User: A phenylalanine on a target helix meets several side chains of this nanobody. What surrounds it? The target is a bacterial protein with a ribosomal protein eL8/eL30/eS12/Gadd45 domain.

Target: MSLNQKIINLLTICTRAGKTVIGFDAVCAELKLKKVFCVLLASDISPKTKKEIDFYCEKAGVNALMTPIEKEEYGKYLGKQAAVIAVCDKGFADKFRSIVSQEEILK

Starting nanobody: QVQLQESGGGLVQAGGSLRLSCKASGITFNRYFMTWYRQAPGKERELVALISNGGTAATVDSVKGRFTISRDNVQNTVYLEMNNLKPEDTAVYYCNAEPVLSVEDYWGQGTQVTVSS

Predicted complex (target, then binder):
Amino acid sequence: MSLNQKIINLLTICTRAGKTVIGFDAVCAELKLKKVFCVLLASDISPKTKKEIDFYCEKAGVNALMTPIEKEEYGKYLGKQAAVIAVCDKGFADKFRSIVSQEEILK
Amino acid sequence: QVQLQESGGGLVQAGGSLRLSCKASGITFNRYFMTWYRQAPGKERELVALISNGGTAATVDSVKGRFTISRDNVQNTVYLEMNNLKPEDTAVYYCNAEPVLSVEDYWGQGTQVTVSS
């Protein structure tokens, strides 16, 4: 199973469990409520959107994780295109961090 | 020496129920995601249900409302309760354990589920 497929599989399940928030405005609102454990970023996120989400994530003490998955690919599995996805479960967030870290090591 | 032992498979008539168990040893169970996969003949192995170390769980759409995953961290066991079984659920079911903080995972040997019409 590819790393991208592992990310998508976990994210799909996380979403079905009601533990994701999708889209820039909704994610920023959720960050203020301190219920976000990490944020996933699409690989083709615009520089403006990335700068803005990095600011809110830093202020909230939350990791923003760049993933190799484009907005359109997220759209296939989540039902709408998304550049920014909040993960609202600590275990899933920890797992996403370890997956992304493993990909960086293997480069 | 991590060991995952599945049990509870068998032959059942359509509409019936089975409860699969997977007992784990050699791991700190509460630090692992537990997943059930299945593989039907001639098909790729597919994820069926997942439960996080913290108990957050869901299934894939094809078994929604029929299958439930749960875990018992005292008994180091994950369960798959399967109700209203259909012939298309026929497969070998595999238990998978993956630690939260790494990408290394472990597999059981599988248990056969056969659903007759």

Reply: That is F92, which forms a hydrophobic patch with target L10 and I13, flanked by K6, R16, D89 and K95. Binder F33, L50, S52 and T56 all touch it. Numbering runs sequentially along each chain, not by an antibody scheme. Every structure and change in binding here is predicted rather than measured.

User: What does P99→T do in the binder's CDR3?

Reply: Predicted binding is much weaker. P99 makes a backbone hydrogen bond to target K95, and the variant has no reliable pose. Proline's rigidity may hold the loop in position.

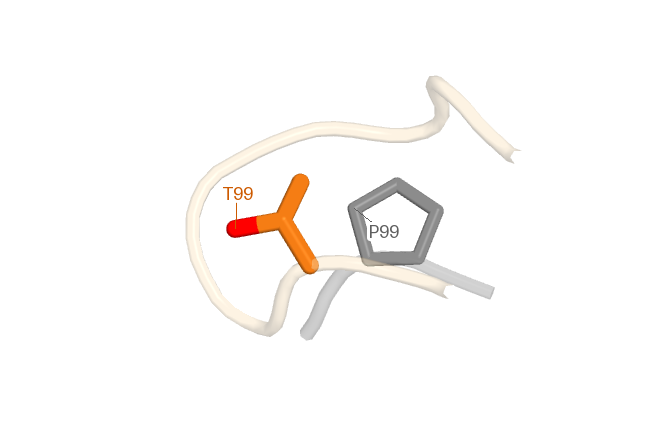
P99→T, with the old side chain gray and the new one orange; target residues, blue in close-ups, are too distant to appear. Dashes in these pictures mark polar contacts in a single prediction; the discussion ignores those that don't recur across predictions.

User: And A57→P in CDR2?

Reply: It is predicted to be very damaging. A57 only grazes target A17, so contacts hardly explain the uncertain placement that follows. Proline may distort the backbone.

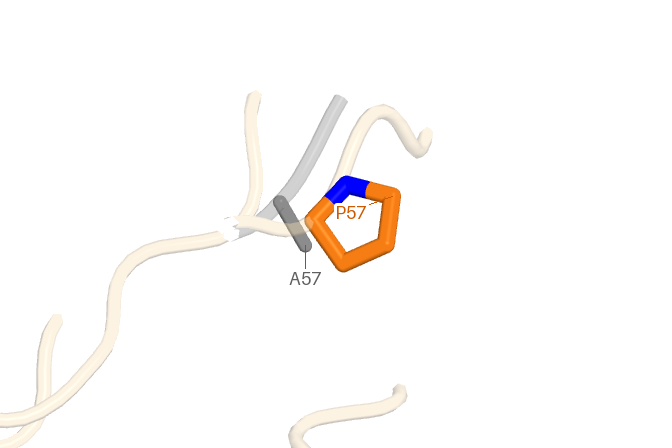
A57→P, with no target residue near enough to draw.

User: What about F33→S in CDR1?

Reply: The modelled interaction gets far weaker. The ring rests against target L10, G91, F92 and K95. Small, polar serine presumably leaves that space empty, and no dependable pose emerges.

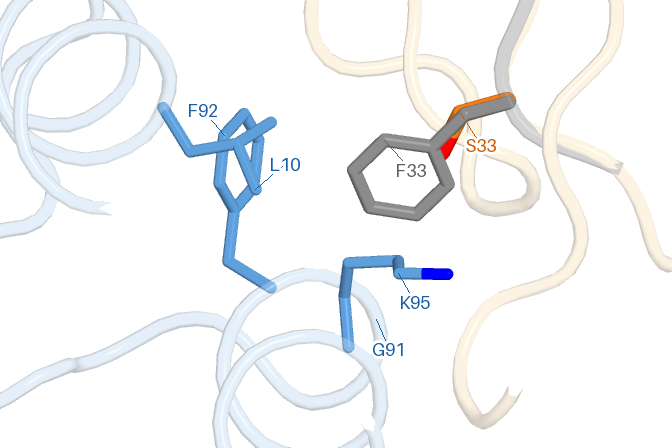
F33→S overlaid on the earlier pose, beside target L10, G91, F92 and K95.

User: How does L101→T in CDR3 fare?

Reply: It outperforms the start in silico and becomes the current lead. Leucine brushes target D94 and S98, threonine only S98. No new contact explains the gain, though a smaller, polar residue may suit this polar edge.

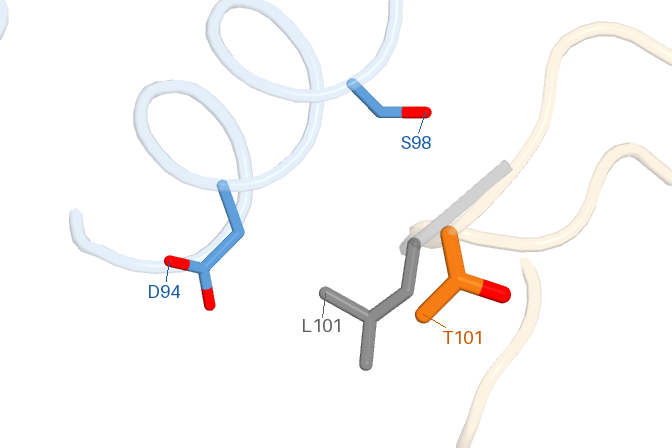
L101→T near target D94 and S98.

User: What happens with F33→P?

Reply: The predicted effect is strongly negative, and the binder's position becomes unclear. Proline, like serine, probably cannot reproduce the ring's packing on target L10 and F92.

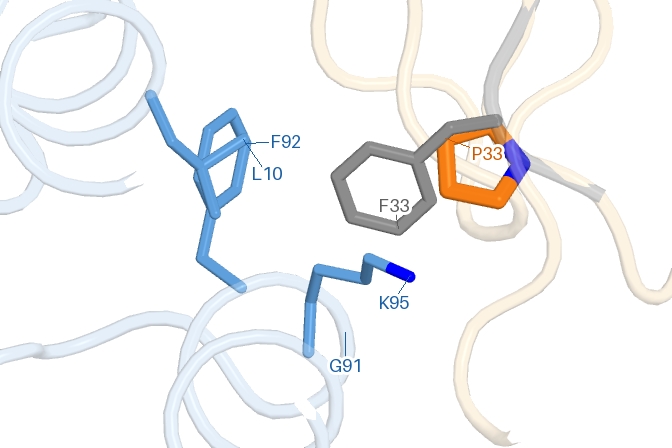
F33→P overlaid on the earlier pose, with target L10, G91, F92 and K95.

User: And F33→W, E98→Q and P99→L together?

Reply: This variant badly underperforms the current lead in silico, with no trustworthy pose. It enlarges the ring, neutralizes the CDR3 glutamate paired with target K6 and K95, and removes the proline. The blame cannot be divided.

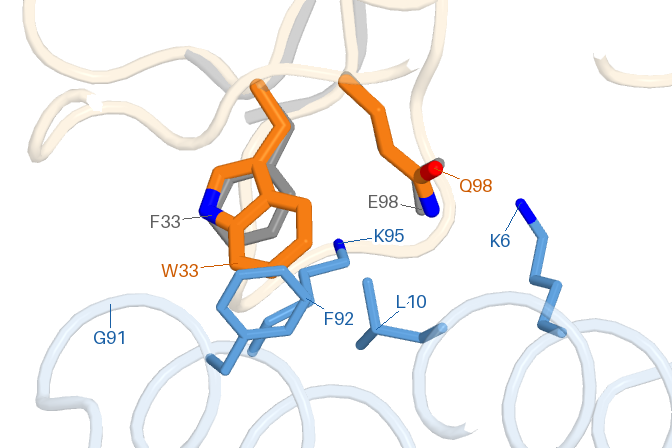
F33→W and E98→Q overlaid on the earlier pose, among target K6, L10, G91, F92 and K95.

User: What about E98→Y alone?

Reply: Predicted binding is far weaker. Neutral tyrosine cannot keep the salt bridges to target K6 and K95, a likely reason the complex no longer settles into a clear arrangement.

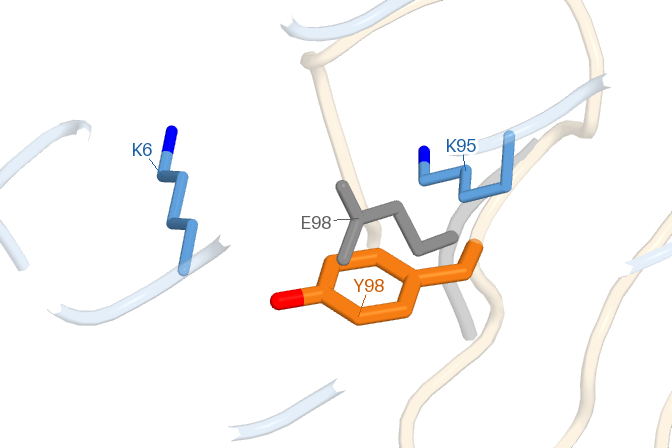
E98→Y beside target K6 and K95.

User: How does A58→M in CDR2 compare?

Reply: The modelled interaction gets weaker. Alanine sits against target R16 and A17, and methionine also reaches I13. However, binder F33 loses target L10 and K95, and binder E98 loses its bridge to K6, suggesting that the bulk shifts the nanobody.

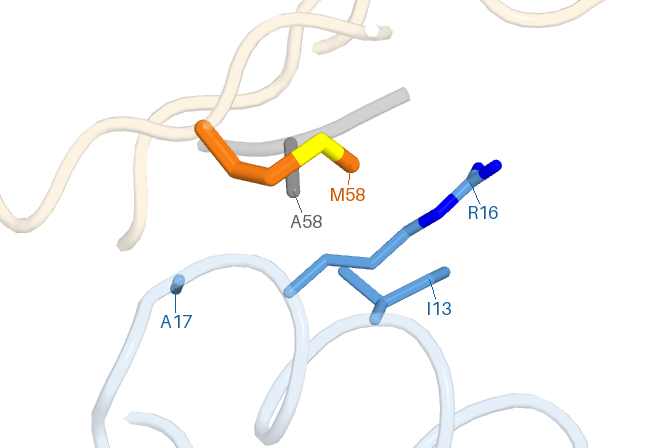
A58→M against target I13, R16 and A17.

User: And L50→W and S52→H in CDR2, with P99→V?

Reply: The combination is predicted to be highly damaging and yields no credible pose. L50 lies on target I13 and F92, and S52 on F92. Larger rings may crowd that patch, but losing the proline could also be responsible.

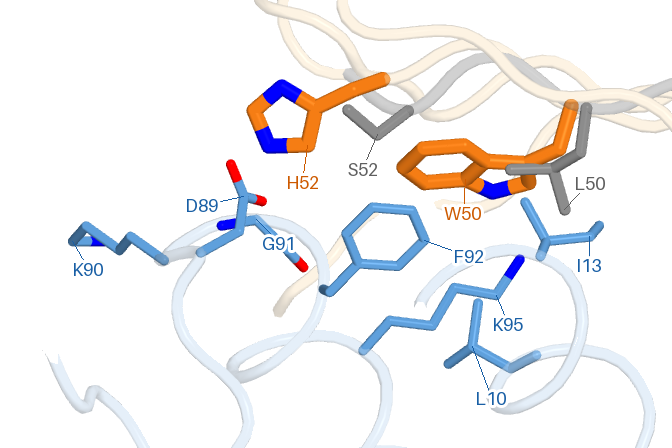
L50→W and S52→H amid target residues including I13, D89 and F92.

User: What does V100→I do in CDR3?

Reply: The predicted effect is negative. The backbone hydrogen bond to target S98 survives, but packing on D94 disappears. Valine's compact shape may fit better.

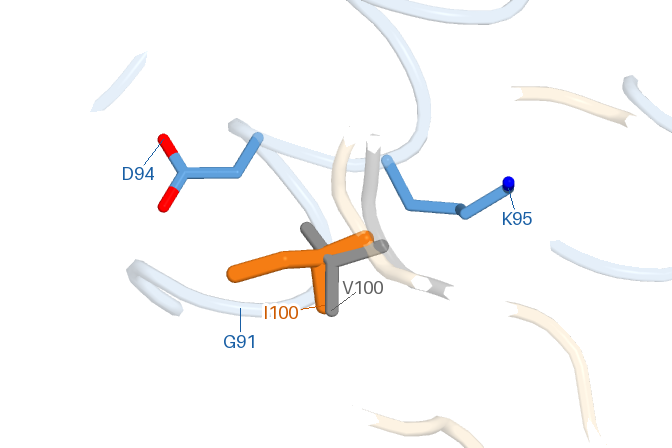
V100→I near target G91, D94 and K95.

User: What about E98→D?

Reply: Predicted binding is stronger, so this variant, still carrying T101, is now the current lead. Aspartate keeps the salt bridges to target K6 and K95 while giving up the packing on K95. The shorter side chain may present the same charge with less flexibility to lose.

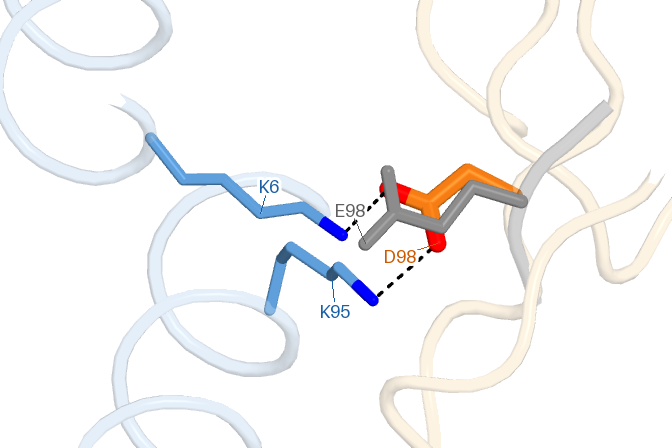
E98→D with target K6 and K95.

User: And V100→Q?

Reply: It underperforms by a wide margin in silico, with no secure placement. Valine packs on target D94 and hydrogen-bonds through its backbone to S98. Like isoleucine, glutamine may be too large, and it is polar as well.

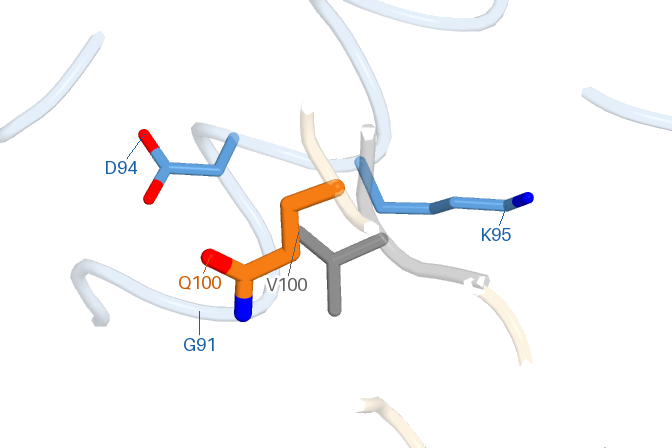
V100→Q beside target G91, D94 and K95.

User: How about N53→D and A57→G in CDR2, with V103→G in CDR3?

Reply: The set is predicted to be advantageous and joins T101 and D98 in the current lead. Position 53 still skims target G91, G57 grazes I13 as well as A17, and position 103 lets go of I99 and Q102.

Elsewhere, binder L50 gains packing on target L10, while binder Y37 leaves M1. Backbone hydrogen bonds from binder T101 to target S98 and binder S102 to target K95 also go. The nanobody may be reseating on the hydrophobic patch, but no single change can take the credit.

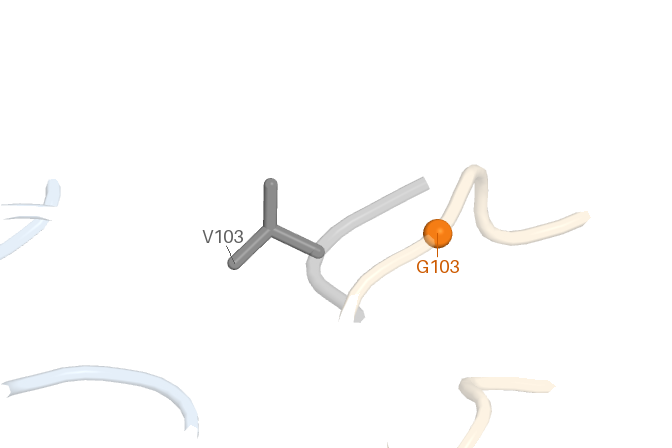
V103→G, with the old binder overlaid on the new pose and no target residue close enough to show.

User: What does A58→L do?

Reply: The modelled interaction gets much weaker, and the pose is unresolved. Together with methionine, this suggests little room where alanine meets target R16 and A17.

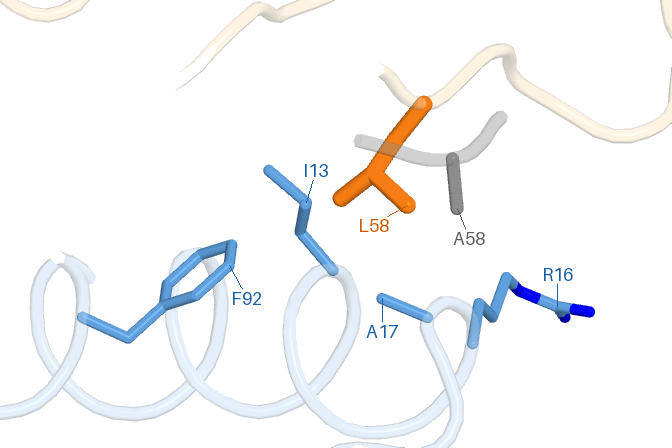
A58→L among target I13, R16, A17 and F92.

User: And S52→D, D98→Y and T101→S together?

Reply: The predicted effect is severely negative, with no convincing pose. The variant puts charge against target F92, removes the acid bridging K6 and K95, and trims a residue with little target contact. Tyrosine at 98 is already costly alone, but the shares here are unknown.

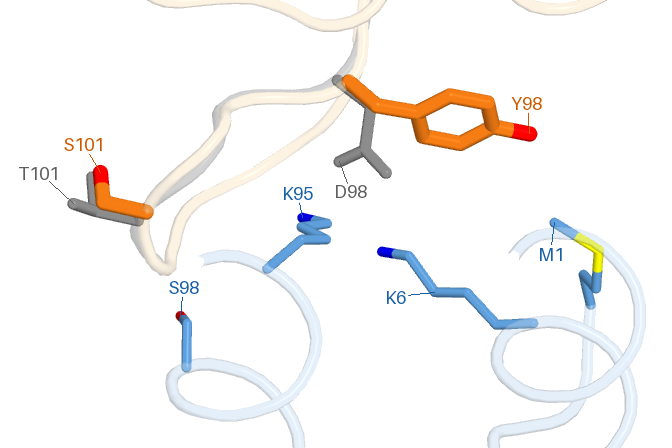
D98→Y and T101→S overlaid on the earlier pose, with target M1, K6, K95 and S98.

User: What about D98→W?

Reply: Predicted binding is weaker. Tryptophan trades the salt bridges for packing on target K6, L10, K95 and I99. Binder T59 gains a backbone hydrogen bond to target R16, but binder K64 comes near that same positive charge. The new contacts apparently fall short of replacing the acid.

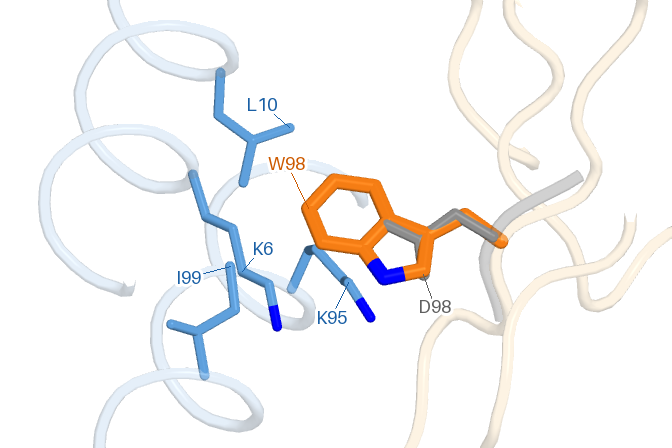
D98→W against target K6, L10, K95 and I99.

User: And S52→D by itself?

Reply: It is predicted to be very damaging, leaving the binder without a well-defined position. Serine packs on target F92, where a charge could be costly to bury, and nearby target D89 may repel it.

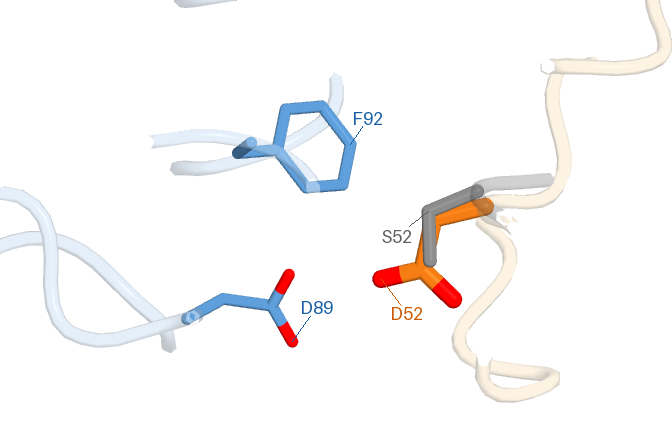
S52→D overlaid on the earlier pose, beside target D89 and F92.

User: Which design comes out best overall?

Reply: The one carrying N53→D, A57→G, E98→D, L101→T and V103→G. Its predicted binding is far stronger than the start's, and its interface is modelled with confidence.

Final nanobody: QVQLQESGGGLVQAGGSLRLSCKASGITFNRYFMTWYRQAPGKERELVALISDGGTGATVDSVKGRFTISRDNVQNTVYLEMNNLKPEDTAVYYCNADPVTSGEDYWGQGTQVTVSS

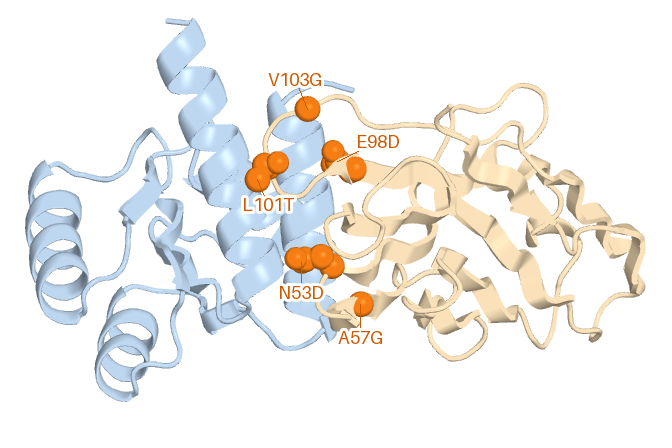
The final complex, with the target pale blue, the binder pale orange and side chains that differ from the start as orange spheres.

User: So what does this target want from a binder?

Reply: The predictions favor hydrophobic cover over target L10, I13 and F92, supplied by binder F33, L47 and L50, with small, uncharged S52 alongside. They favor an acid at binder position 98, preferably aspartate, to pair with target K6 and K95. Binder T56 hydrogen-bonds to target D89 and binder D61 forms a salt bridge with R16, though neither is tested by a change.

Compact side chains are preferred at binder A58 and V100, along with proline at 99 and threonine over leucine at 101. The changes to avoid, as modelled, are removing the ring at 33, aspartate at 52, proline at 57, extra bulk at 58 or 100, and an aromatic in place of the acid at 98.